# Side-chain changes in a nanobody against a 4,5-dioxygenase

Target, a 4,5-dioxygenase from Pseudomonadota: MSTRSTNTIQSWHAHVYFDAASRDAAWALRQIIEHALGATIELGRFHERPVGPHPQWSYQIAFTPAHFAEIVSWLTLNHGALDVFIHPNTGDSLSDHRDGALWIGQSYELKLGVFSG

Starting nanobody (VHH): QLQLVETGGGLVKPGGSLRLSCVVSGFSISNAWMAWVRQAPGKELEWVSDIDPKWGDIYYADSVKGRFTISTDNAKNTLYLQMSSLKPEDTAVYYCAREEDTKTGSKIYWGQGTQVTVSS

The site centred on a target loop carrying R45, F46, H47, E48, R49, V51, G52 and P53. Around it lay E42 on a strand and the helical residues R23, W27, R30, G113 and V114. Numbering is sequential along each chain and follows no antibody scheme.

In the starting binder, CDR1 laid W33 against the loop, while CDR3 hydrogen-bonded to it and reached target R23 and R30. CDR2 formed salt bridges with target E42 and R49 and rested against G52, P53 and A62. All structures and changes in binding were computed, with none measured in an experiment. Each step was compared with the reference, meaning the best design up to that point.

## Step 1: W55→D and S106→T

Together, W55→D in CDR2 and S106→T in CDR3 gave a large predicted loss. Binder W55 had rested against target A62, and S106 had hydrogen-bonded to target E48 and the F46 backbone. The variant could not be placed reliably on the target, so its contacts were unknown and neither change could be blamed alone. The starting design remained the reference.

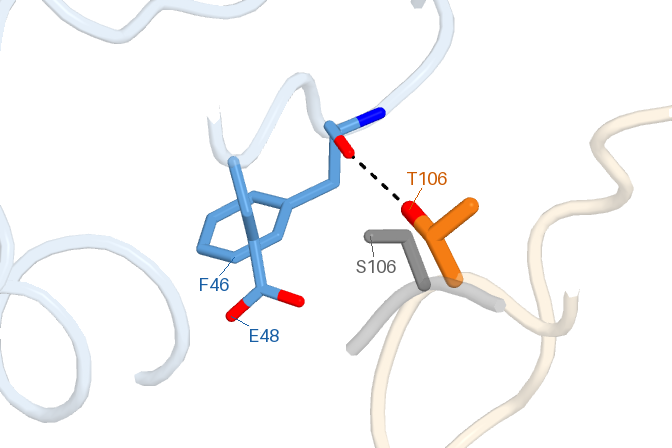
S106→T beside target F46 and E48, with the old side chain in gray, the new one in orange and target residues in blue. The close-ups each come from a single predicted structure, whose polar contacts are dashed; only those that persist from model to model count as bonds in the text.

## Step 2: I58→K

Predicted affinity decreased with I58→K in CDR2, and the change was dropped. Neither isoleucine nor lysine made lasting contact with the target, so the contacts did not explain the cost of putting a charge at this hydrophobic position.

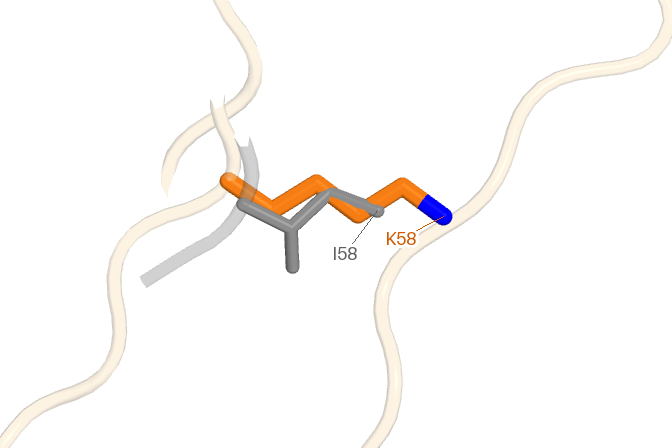
I58→K, with no target residue near enough to be drawn.

## Step 3: K103→G and G105→T

The CDR3 pair K103→G and G105→T underperformed badly in silico and was discarded. Binder K103 had only grazed target W27, while G105 had brushed target R23, W27, F46 and E48. No dependable model of the new complex emerged. A branched threonine may have crowded the space around the glycine, although the change at 103 could also have contributed.

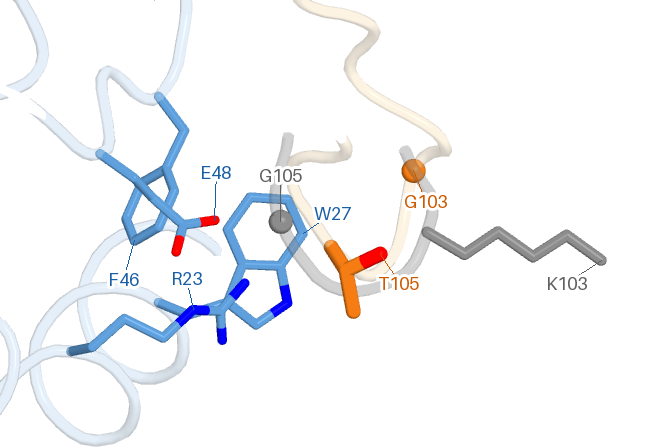
G105→T and K103→G with target R23, W27, F46 and E48.

## Step 4: W55→T

With W55→T alone, the binder was predicted to bind more weakly, so W55 stayed. The small threonine did not maintain tryptophan's contact with target A62, and binder Y59 shifted its packing from target P53 to V51. In this reference, the large ring may have helped to seat CDR2.

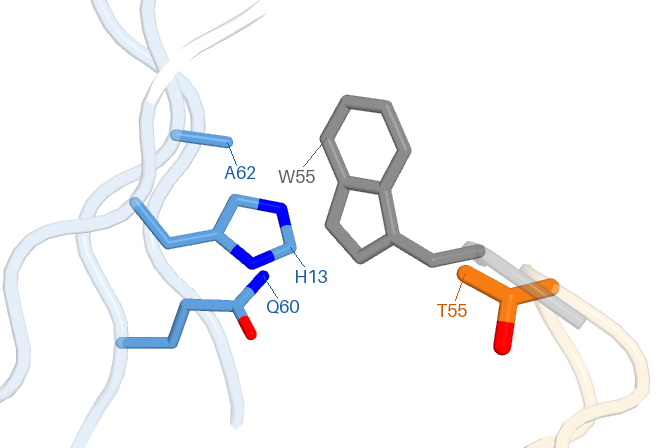
W55→T with target H13, Q60 and A62.

## Step 5: W55→N and K103→Y

Predicted affinity fell sharply when W55→N was combined with K103→Y, and neither was kept. The pair removed the ring that lay on target A62 and added one at a position that had skimmed target W27. The resulting binding mode was too uncertain to show which change mattered more.

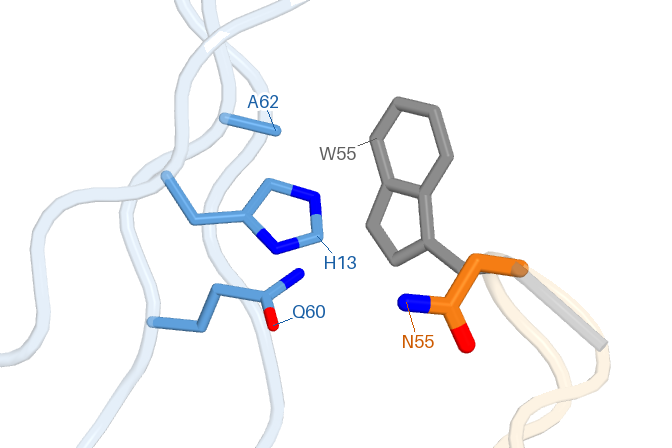
W55→N, laid onto the earlier design's pose, with target H13, Q60 and A62.

## Step 6: S106→M

S106→M produced a predicted loss and was set aside. Methionine kept the binder's main-chain hydrogen bond to target E48 and lay against H47 and E48, but it lacked the hydroxyl that had bonded to E48 and the F46 backbone. The longer, nonpolar side chain apparently suited this edge of the loop less well, despite its added packing.

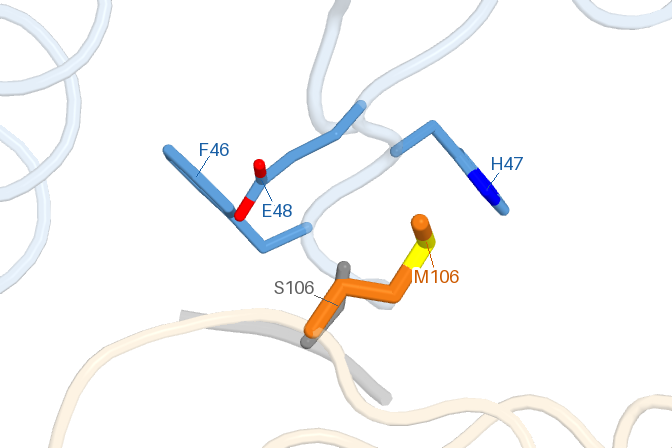
S106→M with target F46, H47 and E48.

## Step 7: N31→W

N31→W in CDR1 left predicted affinity essentially unchanged, and the reference kept N31. Either residue hydrogen-bonded to target R45 through its own backbone. Such a bond needs no particular side chain, which probably explained why a much larger one made so little difference.

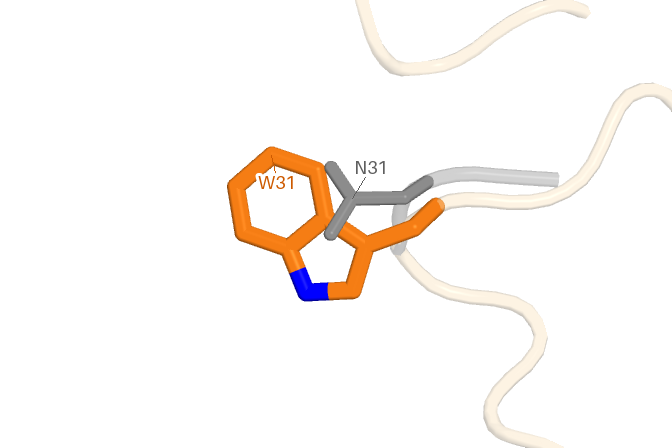
N31→W, with no target residue close enough to appear.

## Step 8: D101→E

Lengthening a CDR3 acid with D101→E was about neutral in silico, so D101 stayed. Glutamate preserved the salt bridge to target R30 and gained contact with W27, but gave up the packing on R45 and the hydrogen bond to the F46 backbone. These differences may have roughly cancelled.

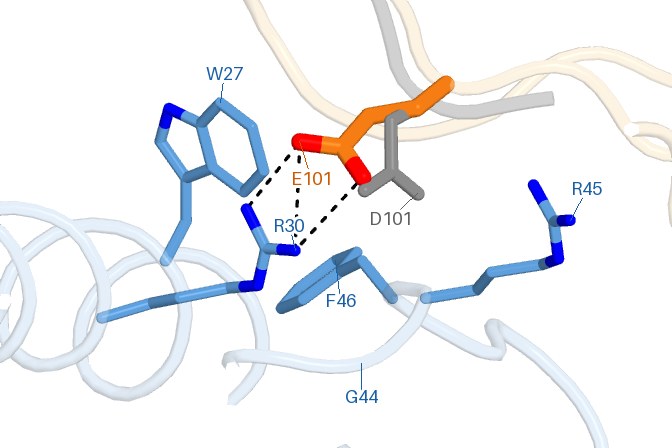
D101→E with target W27, R30, G44, R45 and F46.

## Step 9: Y59→T

The CDR2 change Y59→T underperformed in silico and was not adopted. Tyrosine had covered target G52 and P53, whereas threonine reached only G52. Aromatic rings stack well against proline, and losing that surface was a likely cause.

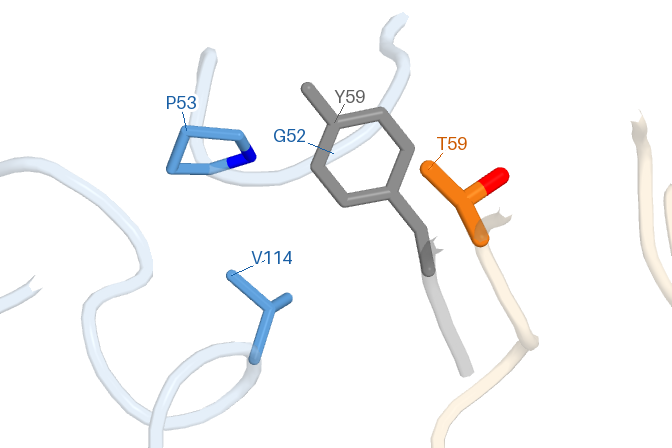
Y59→T with target G52, P53 and V114.

## Step 10: W55→D and T104→L

The variant carrying W55→D and T104→L was predicted to bind more weakly, leaving the reference as it was. In CDR3, leucine preserved the main-chain hydrogen bond from position 104 to target R23. Aspartate at 55 lost the contact with target A62, as threonine had in step 4. That made position 55 a plausible source of the loss, though a cost from leucine could not be excluded.

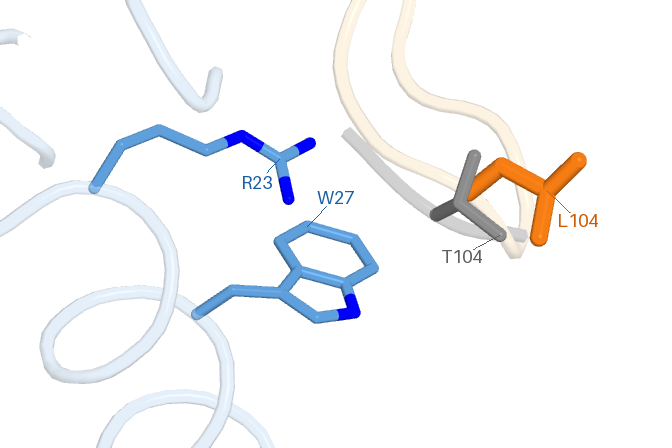
T104→L with target R23 and W27.

## Step 11: P53→V

Predicted affinity increased with P53→V in the binder's CDR2, and this variant became the reference. Neither residue held a steady contact with the target. Elsewhere, binder K65 gained packing against target S116, and binder W55 left target A62. Proline restricts the backbone, so replacing it may have let CDR2 settle differently, but the contacts offered no direct explanation.

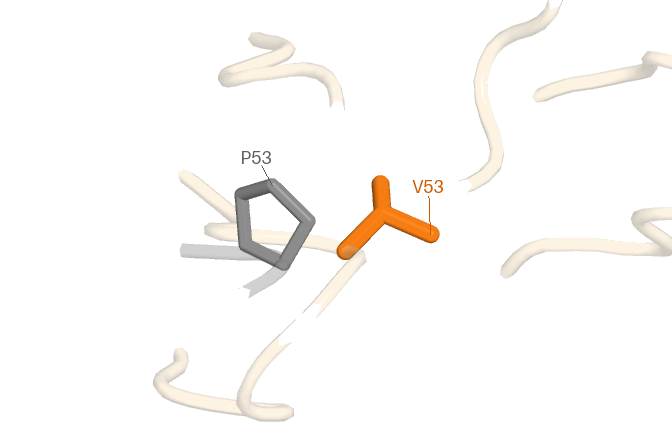
Binder P53→V, with no target residue within drawing range.

## Step 12: W33→E

W33→E in CDR1 brought a predicted loss against the new reference and was dropped. Tryptophan had spanned target R45, H47 and V51. Glutamate still touched R45 and H47, adding a hydrogen bond to H47 and a salt bridge to R49, but it did not reach V51. Binder W55 and Y59 also picked up contacts with target A62 and V51, respectively. The broad indole surface seemed to be worth more than all these additions.

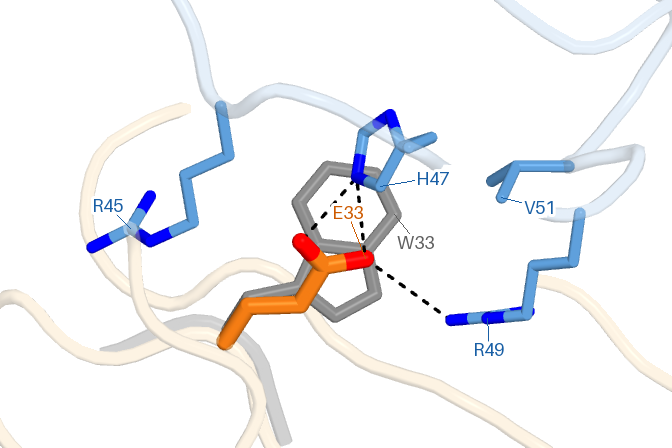
W33→E with target R45, H47, R49 and V51.

## Step 13: Y59→V

With Y59→V, predicted affinity decreased, and tyrosine was retained. In this reference its ring lay across target G52, P53 and V114, of which valine kept only G52. Polar threonine and nonpolar valine had now both fallen short, suggesting that the position needed the ring's reach more than hydrophobicity alone.

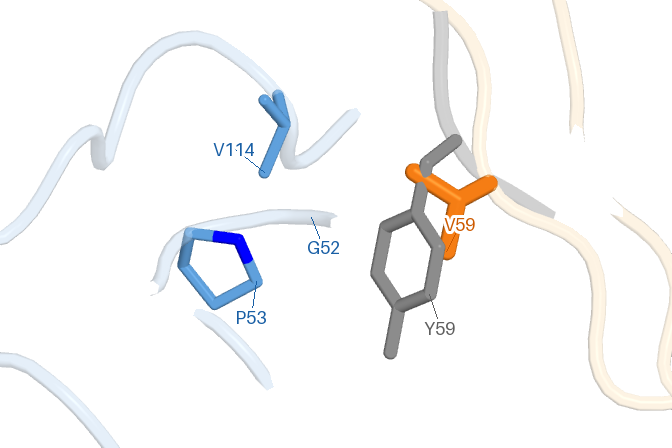
Y59→V with target G52, P53 and V114.

## Step 14: I29→L and W55→D

The combination of I29→L in CDR1 and W55→D outperformed the reference in silico, and both changes were carried forward. Position 29 had no persistent target contact before or after. Binder W55 had by now come to lie against target E42, and aspartate gave up that contact without forming another.

The contacts therefore did not account for the gain. W55→D had appeared in losing pairs in steps 1 and 10, but with different partners and before P53→V. Tryptophan may have become dispensable once it left target A62, or leucine may have improved the binder's internal packing enough to cover its removal.

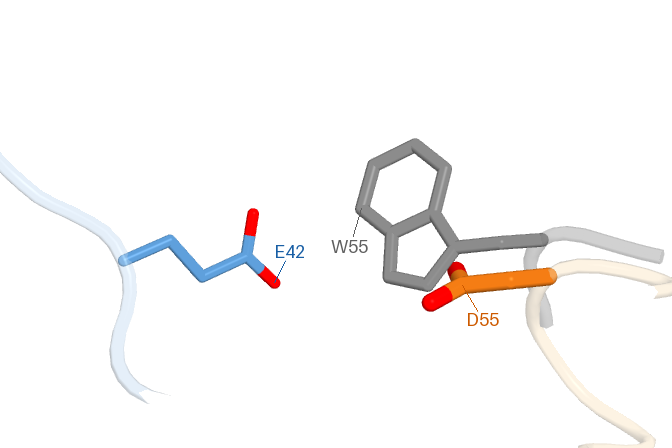
W55→D with target E42.

## Step 15: G105→A

G105→A in CDR3 caused a large predicted loss and was rejected. Glycine had lightly touched target R23, W27, F46 and E48, whereas alanine brushed only R23 and W27. Next door, binder S106 lost its main-chain and side-chain hydrogen bonds to target E48. The loop probably needed either glycine's lack of bulk or its unusual backbone angles, a reading also consistent with step 3.

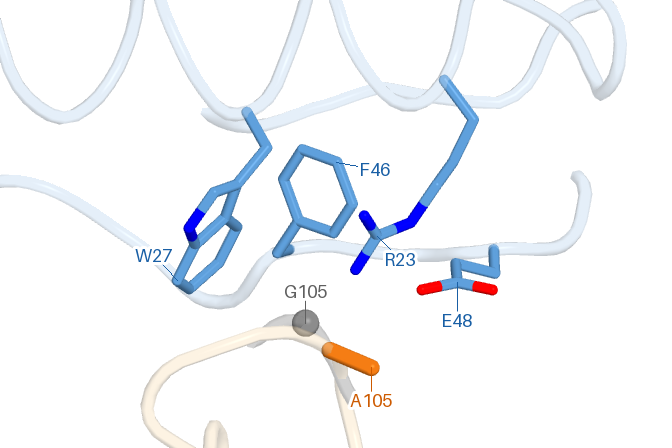
G105→A with target R23, W27, F46 and E48.

## Step 16: D101→T

The D101→T variant was predicted to bind more tightly and became the reference. Threonine gave up the salt bridge to target R30 and the contact with R45, kept the hydrogen bond to the F46 backbone, and settled against W27 and F46. Binder S106 meanwhile traded its side-chain hydrogen bonds to target F46 and E48 for packing on E48.

Threonine offers a hydroxyl and a methyl group, which may have suited a backbone bonding partner flanked by aromatic rings. Glutamate in step 8 had also reached target W27, but without keeping the hydrogen bond.

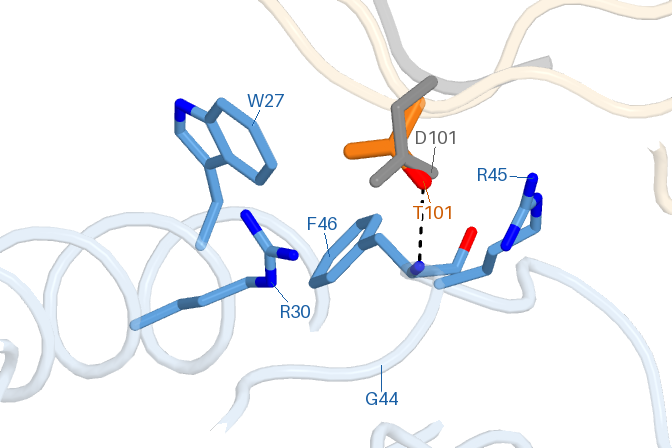
D101→T with target W27, R30, G44, R45 and F46.

## Step 17: W33→V

Predicted affinity decreased steeply with W33→V, so W33 stayed. Valine touched target R45 but lost H47 and V51. Binder T101 also lost its packing on target F46, although S106 regained a hydrogen bond to that residue's backbone. Valine supplied neither tryptophan's breadth nor the polar contacts that may have softened the loss with glutamate.

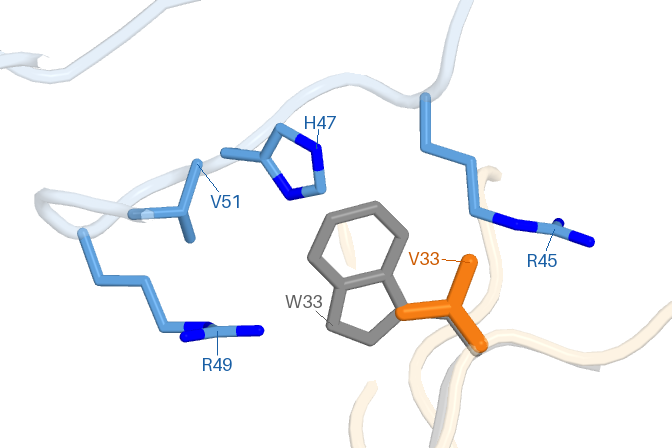
W33→V with target R45, H47, R49 and V51.

## Step 18: S106→A

S106→A made no appreciable difference to predicted binding, and the reference kept serine. Alanine reproduced both the main-chain hydrogen bond to target E48 and the packing against it. The hydroxyl appeared dispensable in this reference, where it had already stopped bonding to the target.

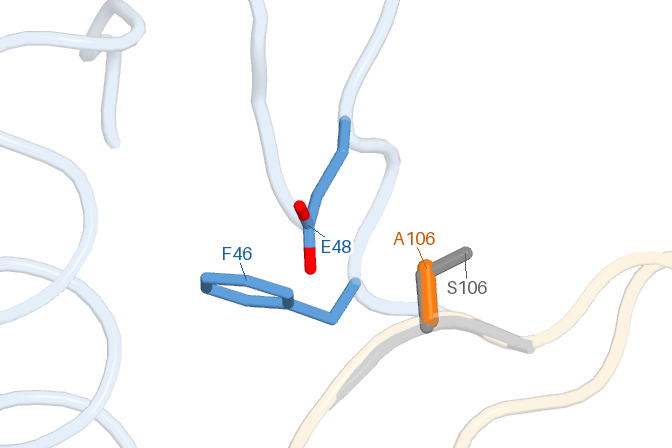
S106→A with target F46 and E48.

## Step 19: S106→Y

S106→Y underperformed in silico and was not kept. Tyrosine spread over target F46, H47 and E48, but the main-chain hydrogen bond to E48 disappeared, as did the packing of binder E99 on target H47. Taken with methionine and alanine, this suggested that there was comfortable room only for a small side chain.

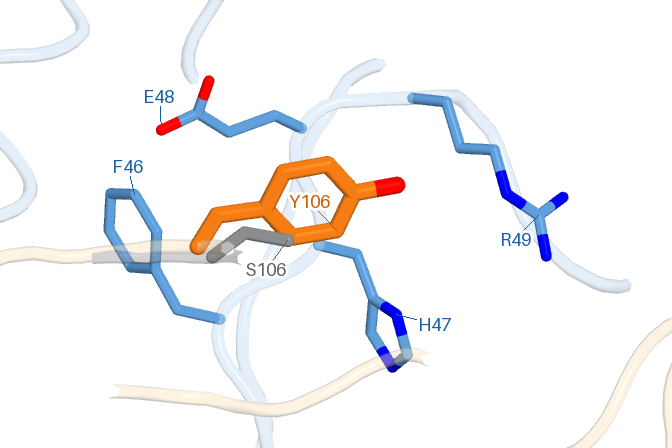
S106→Y with target F46, H47, E48 and R49.

## The design with I29→L, P53→V, W55→D and D101→T

The best design overall was the reference established in step 16. It was predicted to bind far more tightly than the starting nanobody, and its interface was modelled with confidence.

Final sequence: QLQLVETGGGLVKPGGSLRLSCVVSGFSLSNAWMAWVRQAPGKELEWVSDIDVKDGDIYYADSVKGRFTISTDNAKNTLYLQMSSLKPEDTAVYYCAREETTKTGSKIYWGQGTQVTVSS

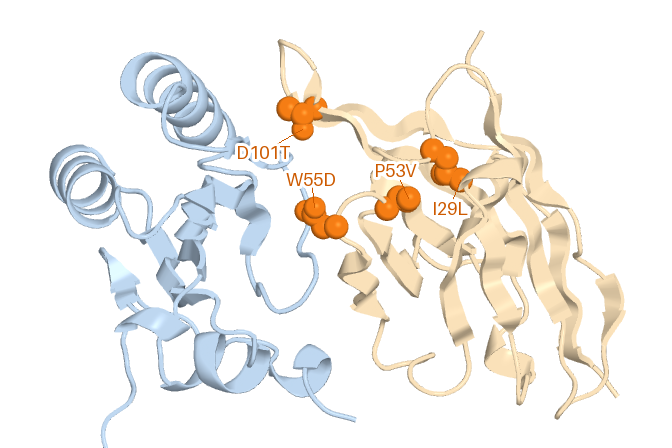
The whole final complex, with the target in pale blue, the binder in pale orange and the side chains that differ from the start as orange spheres.

## What the predictions favored

The predictions favored large aromatic side chains over the target's central loop: binder W33 across target R45, H47 and V51, and binder Y59 across target G52, P53 and V114. Every smaller replacement tried at these positions lowered predicted affinity, even one that added a salt bridge.

In CDR3 they favored compact residues. These were glycine at 105, serine or alanine at 106, and threonine at 101, where a hydrogen bond to the target backbone came together with packing on target W27 and F46. The salt bridge to target R30 was expendable. Binder positions 31 and 104 bonded through their main chains to target R45 and R23, respectively, and position 31 tolerated tryptophan.

The final model also held target R49 with binder D50, E99 and framework W47, and linked binder E99 to target H47, K54 to target E42, and framework K65 to the backbone of target G113. These binder positions were never varied, so their importance remained untested. Away from direct contact, the predictions favored valine at binder position 53, and favored L29 with D55 as a pair once that valine was present.

The changes to avoid, by these predictions, were shrinking binder W33 or Y59, adding a side chain at 105, placing bulk at 106, putting lysine at 58, and removing W55 while it still rested on target A62.